# Fitting a nanobody to a mixed polar and nonpolar surface

How does a binder cover nonpolar side chains without stranding the polar groups between them? The site on this DUF2218 domain-containing protein from Vogesella poses that problem. Along one helix, methionine, alanine and leucine mingle with glutamine, aspartate and serine, and any polar group that loses its water needs another partner.

The target sequence: MIHYHALVATPHAGTYLFKLCKHFARKVPVEFDAQRGQVCFPYGNCVLESDAAGLRLRSSGESLAQVQQVMAVLDSHLALITRQAPLQIVWQPD

The starting binder, a nanobody (VHH) of 126 residues: EVQLVESGGGVVQPGGSLRLSCAASGFTLRFYAMYWYRQAAGIERELIASILASGGILYVDSVKGRFTISRDNSENTMYLQMNSLRAEDTGLYYCARLDVDKPGYSGNDQNGALYWGQGTLVTVSS

Modelled complex:
């Protein structure tokens, strides 16, 4: 299992967590509350956590291509919901 | 309507270079993961390079060090600079965009989770 993570520094982490999890729940299995979410893609998983430092993302997959697909989906959705206040996302391997 | 139009393909000798372009319309390119695929005759399309919305870049081993993916967000265009071309690089080259509304699509058939261009032909022969 390959893992990547990112911290997105923002005072709006809870809002972004909710928007991401609500959107994905229409398409894939998601469990979430105000501070934590888990999105189960056919190709991997993402765990989201909201705290005072921001939105923490932990993406995983069985291959680099699969975890890249998880990151790509999260990246694009975050870019779309933050288009008026762009955020820096830097994915790093665990 | 999402449209992707590839250009820049042609015939080159081994060791030569080509620069492919992917002009995007109907969406703002910087918000989406973008991909280059290639397809040799009788073979499935294979991913060769990707660039994430955040700017992270991946290459498959067979092109790493020879190909460079880039984008110009002001021109809404993605590029693939191909250097040190080999006969094995011959094929139809496609750009693709992630379909953000299909996150449940299986990794074994990622073609259904992407919007595709029509392709541009690259022929490497002496």
């Amino acid at each position: 299992m390959i893992h990547y993570h990112a911290l997105v520094a923002t005072p709006h982490a809870g809002t972004y967590l909710f928007k991401l999890c609500k959107h994905f729940a229409r398409k894939v299995p998601v469990e979430f509350d105000a501070q934590r979410g888990q999105v189960c893609f056919p190709y991997g998983n993402c765990v989201l956590e909201s705290d005072a430092a921001g939105l923490r993302l932990r993406s995983s997959g069985e291959s680099l291509a699969q975890v890249q697909q998880v990151m790509a989906v999260l990246d694009s959705h975050l870019a779309l919901i933050t288009r008026q206040a762009p955020l820096q996302i830097v994915w790093q391997p665990d | 309507e999402v449209q992707l139009v590839e250009s820049g393909g042609g015939v080159v000798q081994p060791g030569g270079s080509l620069r492919l372009s992917c002009a995007a319309s109907g969406f703002t390119l910087r918000f989406y993961a973008m991909y280059w695929y290639r397809q040799a005759a009788g073979i499935e399309r294979e991913l060769i390079a990707s660039i994430l919305a955040s700017g992270g870049i991946l290459y498959v081993d067979s092109v790493k060090g020879r190909f460079t993916i880039s984008r110009d967000n002001s021109e809404n265009t993605m590029y693939l600079q191909m250097n040190s071309l080999r006969a094995e690089d011959t094929g139809l080259y496609y750009c693709a965009r992630l379909d953000v509304d299909k996150p449940g699509y299986s990794g074994n058939d990622q073609n259904g989770a992407l919007y595709w261009g029509q392709g541009t032909l690259v022929t490497v022969s002496s």

Every structure and every shift in binding here is a computed prediction, with no measurement behind it. Numbering runs sequentially along each chain, without an antibody scheme. Each round changes the binder in its three binding loops, CDR1 to CDR3, and is compared with the reference, the best design so far. Changes carry forward only when they yield a new reference.

## CDR1 and CDR3

Q: What happens when F31M, D101W and P103F are made together?

A: The variant is predicted to bind much more weakly. In the reference, binder F31 lies against the target's A79, L80 and R83, P103 against its F24, K27 and F41, and D101 grazes its H23 and K27. The variant cannot be placed reliably, so crowding by the two new rings is only a possibility.

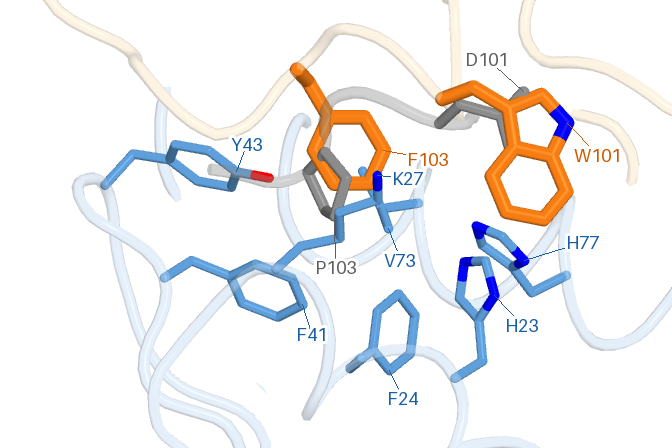
P103F and D101W, overlaid on the reference pose near target H23, F24, K27 and F41, with old side chains gray, new ones orange and target residues blue. In every panel, a dashed line is a polar contact in that particular model; the text goes by what most predictions agree on, which may be fewer bonds.

Q: How does F31H fare alongside G104W?

A: Predicted binding is far weaker, with no dependable pose. Histidine makes the ring facing target A79 and L80 more polar, while tryptophan replaces a flexible glycine that skims target V28 and P42. Either could be responsible.

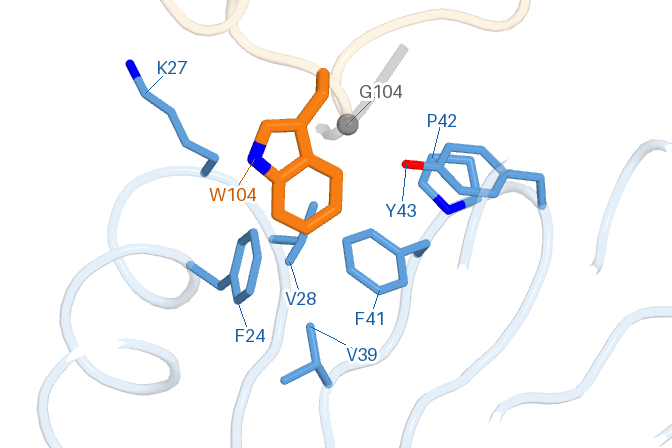
G104W, overlaid on the reference pose near target K27, V28, F41 and P42.

Q: What does Y32L do on its own?

A: This binder is expected to hold much more weakly. Its Y32 rests on target L80 in the reference, and the leucine variant finds no clear placement. Nonpolar character alone seems insufficient here; the flat ring may also help shape the binder's loops.

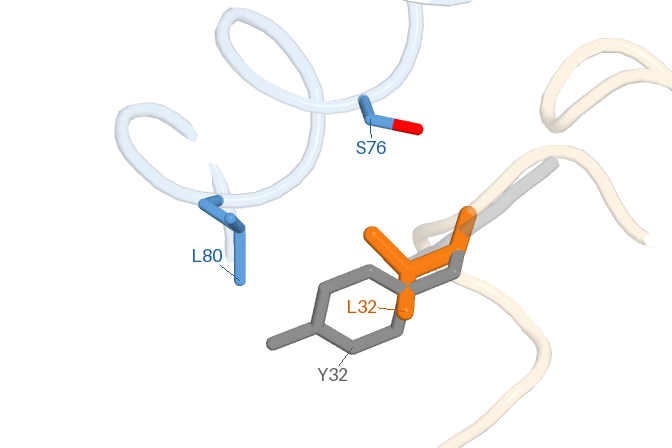
Y32L, overlaid on the reference pose beside target S76 and L80.

## The CDR2 flank and the length of CDR3

Q: What follows from L58F?

A: The design is predicted to bind more tightly and becomes the reference. Leucine touches target L64 and Q68, whereas phenylalanine keeps Q68 and trades L64 for the target's Y4 and M71. Aromatic rings pair well with tyrosine and methionine, which probably explains the gain.

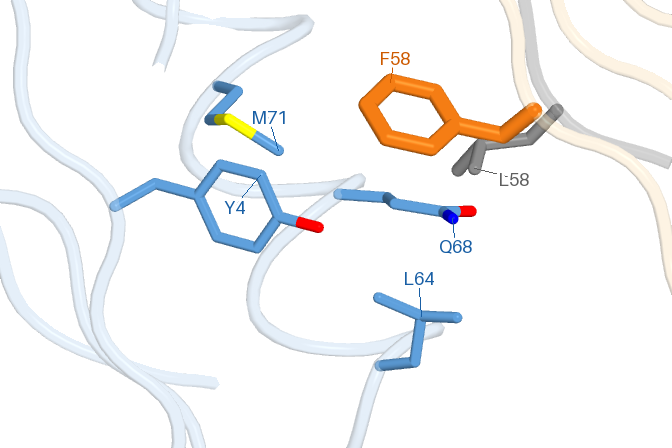
L58F among target Y4, L64, Q68 and M71.

Q: With F58 in place, what about D101Y and S106N?

A: Modelled binding becomes much weaker. In the reference, the backbone of binder D101 hydrogen-bonds to target K27, and binder S106 sits against target P42 and Y43. No trustworthy pose emerges to show what the replacements do.

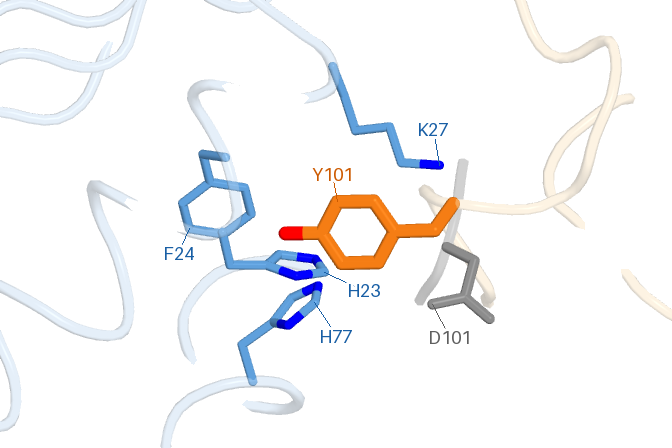
D101Y, overlaid on the reference pose near target H23, F24, K27 and H77.

Q: Where do S54F, L98V and Y105G lead?

A: They give a design predicted to bind more weakly. Binder F54 reaches target L78, A79 and L87 but gives up serine's side-chain hydrogen bond to target D75. V98 keeps leucine's partners, while G105 loses a backbone bond to target Q69. Bonds to target S76 and H77 also disappear, suggesting that the added packing does not repay the lost polar pairing.

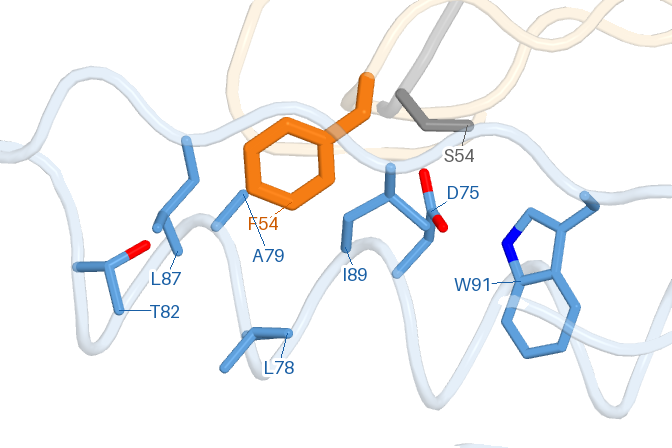
S54F with target D75, L78, A79, L87 and I89.

Q: What comes of G56T with A113L?

A: Tighter binding is predicted, and both changes join the reference. Neither old residue has a lasting contact with the target. Now binder T56 brushes target D75 and W91, and L113 leans on target Q69, although binder Y105 loses its bond to that glutamine. The larger side chains plausibly extend the interface, but their shares cannot be separated.

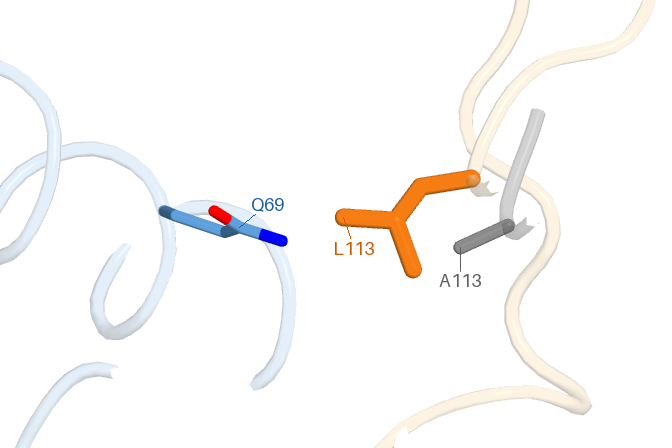
A113L beside target Q69.

Q: How do G104D, Y105G and N111G compare with that reference?

A: Predicted binding is about the same, so the reference stands. Binder position 104 still only skims target V28 and P42, now with K27, and 105 gives up a faint touch. The backbone of G111 bonds to target Q69, while binder S106 and L113 lose packing. These gains and losses may cancel.

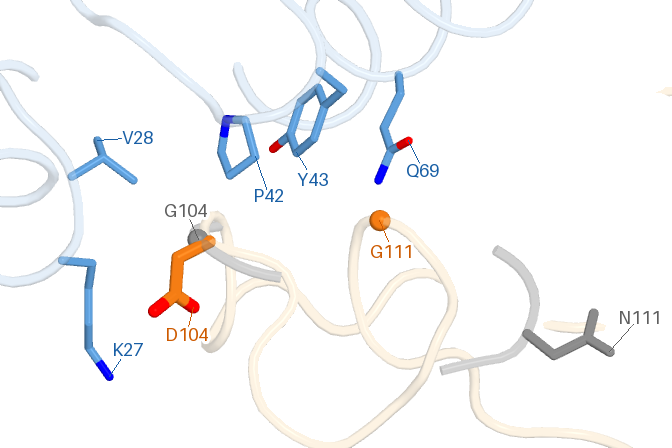
G104D and N111G with target K27, V28, P42 and Q69.

Q: And if the changes are T56F, V100P and P103I?

A: The variant is expected to bind about as tightly as the reference, which is retained. Binder F56 settles against target Y4, M71 and W91. P100 and I103 preserve the backbone bonds to target H77 and Y43 and widen their packing, but binder Y32 and L113 lose theirs. Touching more of the target need not improve predicted affinity.

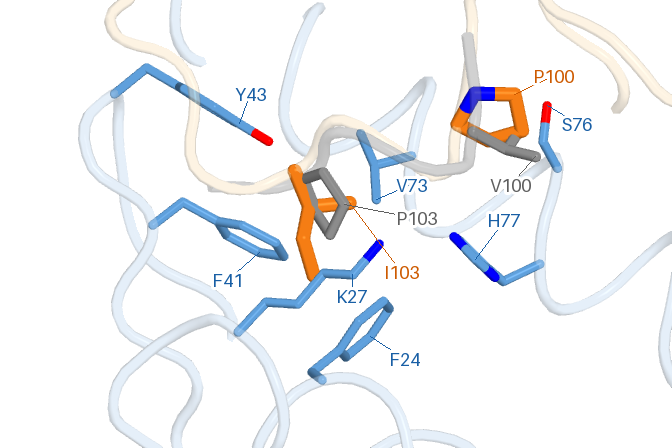
P103I and V100P with target F24, F41, Y43, S76 and H77.

## Along the target's helix

Q: What is the effect of F31Y together with Y32I?

A: The pair is predicted to bind far more weakly. Binder Y31 still covers target A79, L80 and R83 but lacks the backbone bond to target S76, and I32 scarcely reaches target L80. The result echoes Y32L, though the added hydroxyl at 31 may contribute too.

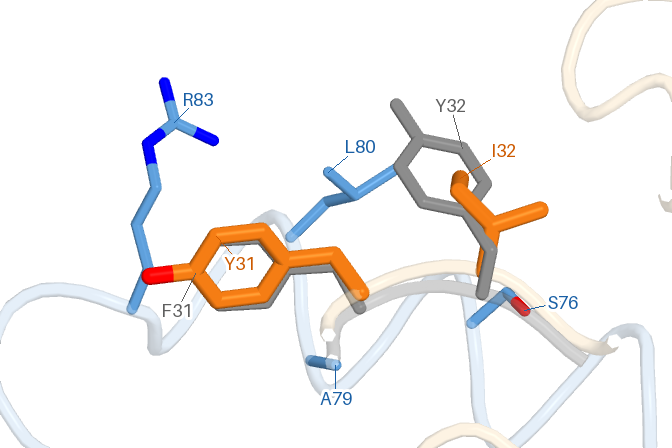
F31Y and Y32I beside target S76, A79, L80 and R83.

Q: How does the binder respond to L52F, F58L and S106R?

A: Its computed binding is much weaker. Binder F52 adds target Q68, L58 loses target M71, and R106 stays on target P42. Binder S54 also loses its backbone bond to target D75. Undoing L58F probably costs something, and a bulkier residue 52 may displace CDR2.

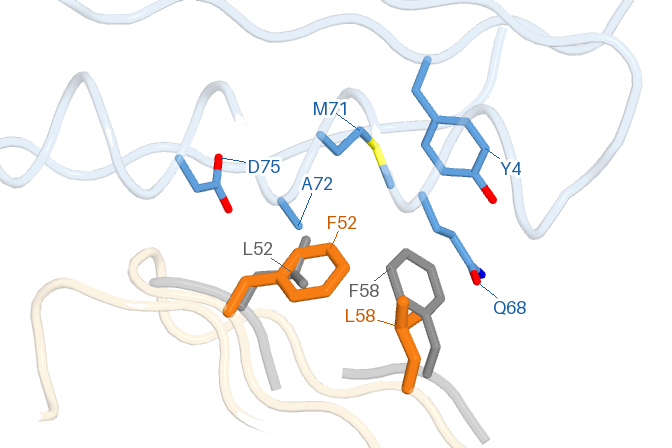
L52F and F58L with target Y4, Q68, M71, A72 and D75.

Q: What about L98F alone?

A: Much weaker binding is predicted. Leucine sits on target A72 and V73, whereas phenylalanine shifts to target Q69 and V73. The backbone bonds from binder A33 to target S76 and from binder V100 to target H77 vanish. The ring is probably too large to let its neighbors lie close to the helix.

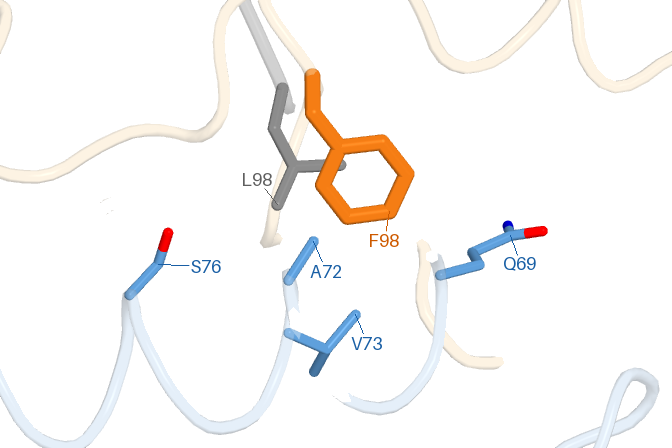
L98F against target Q69, A72, V73 and S76.

Q: What does L113Q bring?

A: Modelled binding hardly moves, and L113 stays. Glutamine hydrogen-bonds to target Q69 where leucine packs against it, while binder Y32, A33 and L98 each give up some contact. The target's glutamine offers both an amide and a nonpolar stem, so either partner appears to serve.

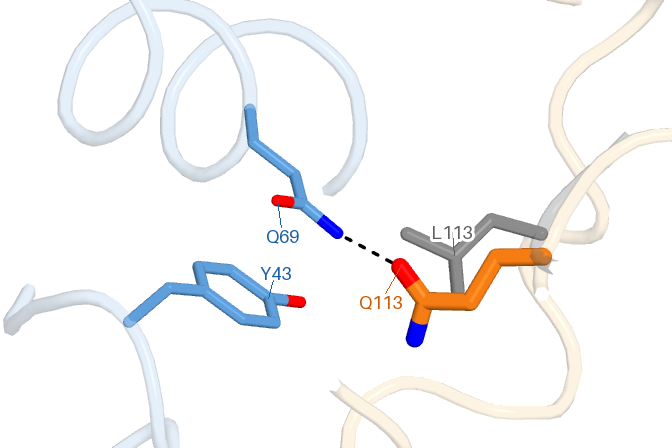
L113Q near target Y43 and Q69.

Q: How does L52K turn out?

A: It is predicted to bind much more weakly, and no reliable pose is found. Binder L52 lies across target M71, A72 and D75. Although lysine could in principle pair with that aspartate, it would likely bury its charge against methionine and alanine.

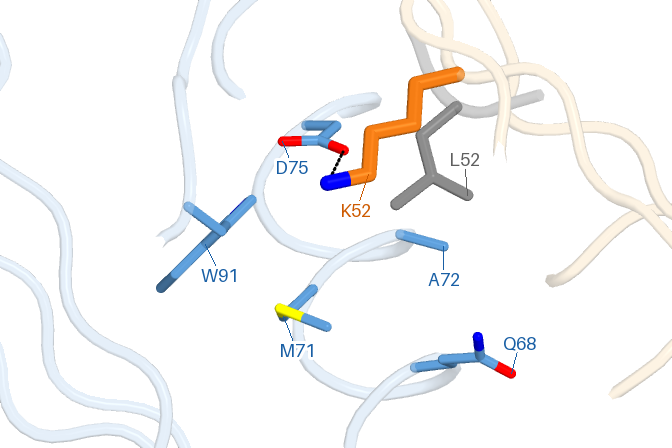
L52K with target Q68, M71, A72 and D75.

Q: What results from R30D plus A53Y?

A: Expected binding weakens sharply. Binder R30 only grazes target R83 and P86, while the small A53 fits against target D75. Tyrosine may lack room there, but with no credible pose, the charge reversal at 30 cannot be excluded.

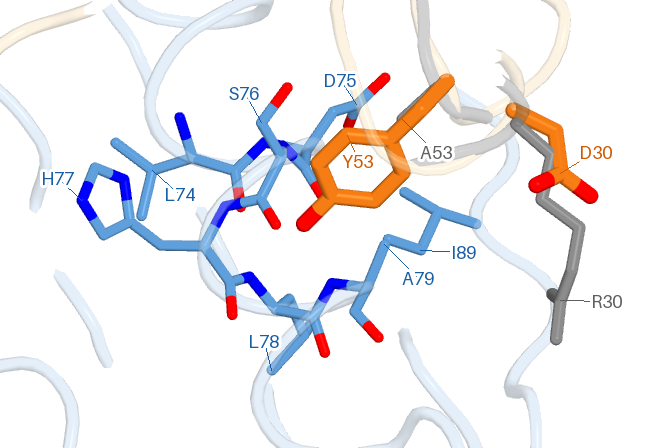
A53Y and R30D, overlaid on the reference pose near target D75, L78, A79 and I89.

Q: What if L52I accompanies S54F?

A: The design is modelled to bind far more weakly, and its placement is uncertain. Isoleucine moves the branch point of the side chain facing target M71 and A72, and phenylalanine removes the hydroxyl that bonds to target D75. Both variants carrying S54F fare worse, though neither isolates it.

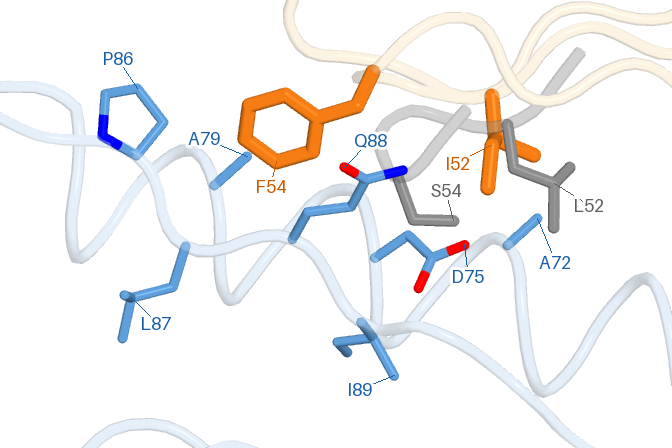
S54F and L52I with target A72, D75, A79 and I89.

## CDR3 and the target's aromatic patch

Q: What do A33S and S106Y do together?

A: They are predicted to make binding much weaker. Binder S33 keeps alanine's contacts and adds hydrogen bonds to target A72 and S76. Position 106 leaves target P42 to bond with the target's H23 and H77 and cover its F24, K27, V28 and F41. Meanwhile binder P103 loses target F24 and K27, and binder V100 its bond to target H77. The tyrosine seems to compete with its own loop for space.

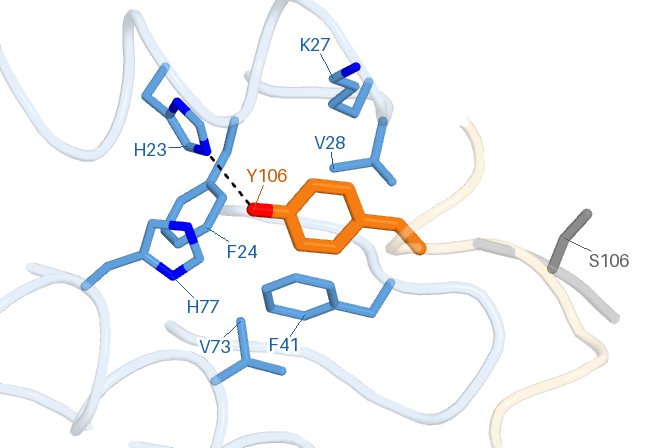
S106Y, with the old binder overlaid on the new pose, among target H23, F24, K27, F41 and H77.

Q: Where do K102R, P103A and G107I leave the design?

A: It is predicted to bind more tightly, and all three changes enter the reference. Binder R102, like the lysine, makes no lasting contact. A103 gives up proline's packing, keeps the backbone bond to target Y43 and adds another to target Q69. I107 lies against target P42 and Y43, where glycine had no steady hold. Binder Y105 reaches target K27, while binder Y32 and A33 lose their contacts. CDR3 appears to reseat itself, with no single change earning the credit.

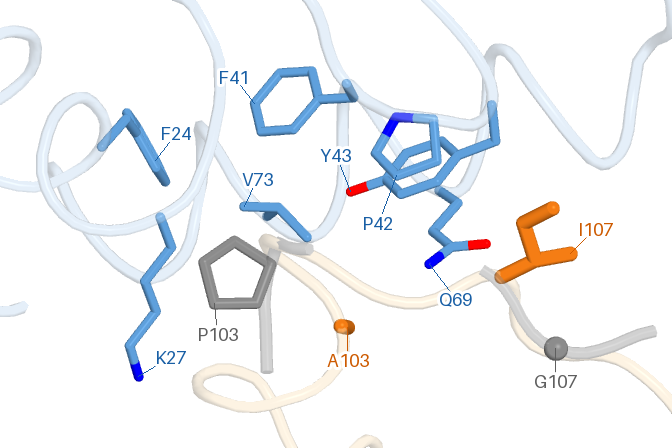
P103A and G107I with target F24, K27, P42, Y43 and Q69.

Q: How does F58L fare with S106P?

A: Predicted binding is far weaker, without a convincing pose. In the reference, binder F58 meets target Y4, Q68 and M71, and the backbone of binder S106 bonds to target Q69. Leucine removes the ring, while proline restricts the backbone and cannot donate a hydrogen bond, so both may hurt.

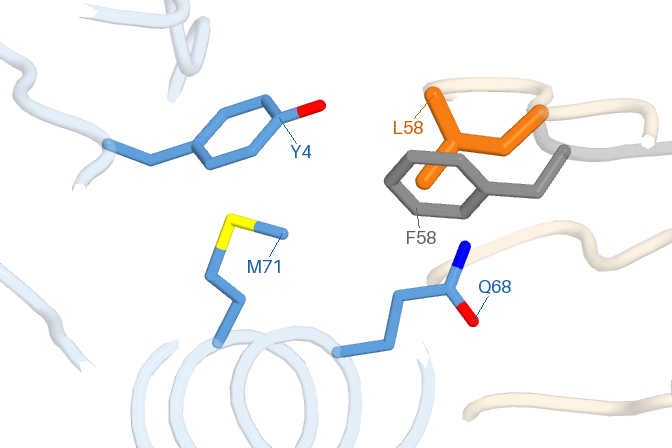
F58L beside target Y4, Q68 and M71.

## The whole interface

The best design of the series carries G56T, L58F, K102R, P103A, G107I and A113L. It is predicted to bind far more tightly than the start, with a confidently modelled interface.

Its sequence: EVQLVESGGGVVQPGGSLRLSCAASGFTLRFYAMYWYRQAAGIERELIASILASGTIFYVDSVKGRFTISRDNSENTMYLQMNSLRAEDTGLYYCARLDVDRAGYSINDQNGLLYWGQGTLVTVSS

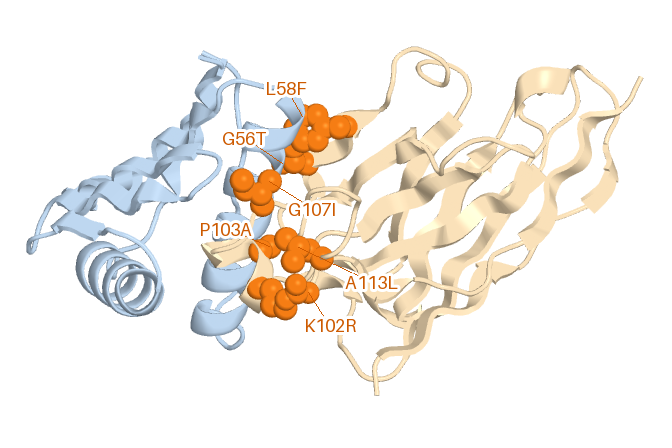
The final complex, with the target pale blue, the binder pale orange and side chains that differ from the start as orange spheres.

Along the target's helix, the predictions favor nonpolar side chains of fitting size: binder F31 over target A79 and L80, L52 over target M71 and A72, and F58 against target Y4 and M71. Only the ring at 58 is an improvement shown in isolation. Beside target D75, they favor a small A53 and the hydroxyl of S54.

In CDR3, they favor a loop that offers its backbone to target Y43 and Q69, through binder A103, S106 and N108, with nonpolar I107 against target P42 and Y43. Binder position 113 accepts leucine or glutamine.

The clearest changes to avoid are lysine at 52, phenylalanine at 98 and leucine in place of Y32, even though positions 32 and 98 show no steady contact in the final model. Replacing F31 or S106, or putting a ring at 53 or 54, also goes with weaker predicted binding, though always alongside other changes. Overall, the predictions favor packing that fits the available space and leaves the target's polar groups with partners.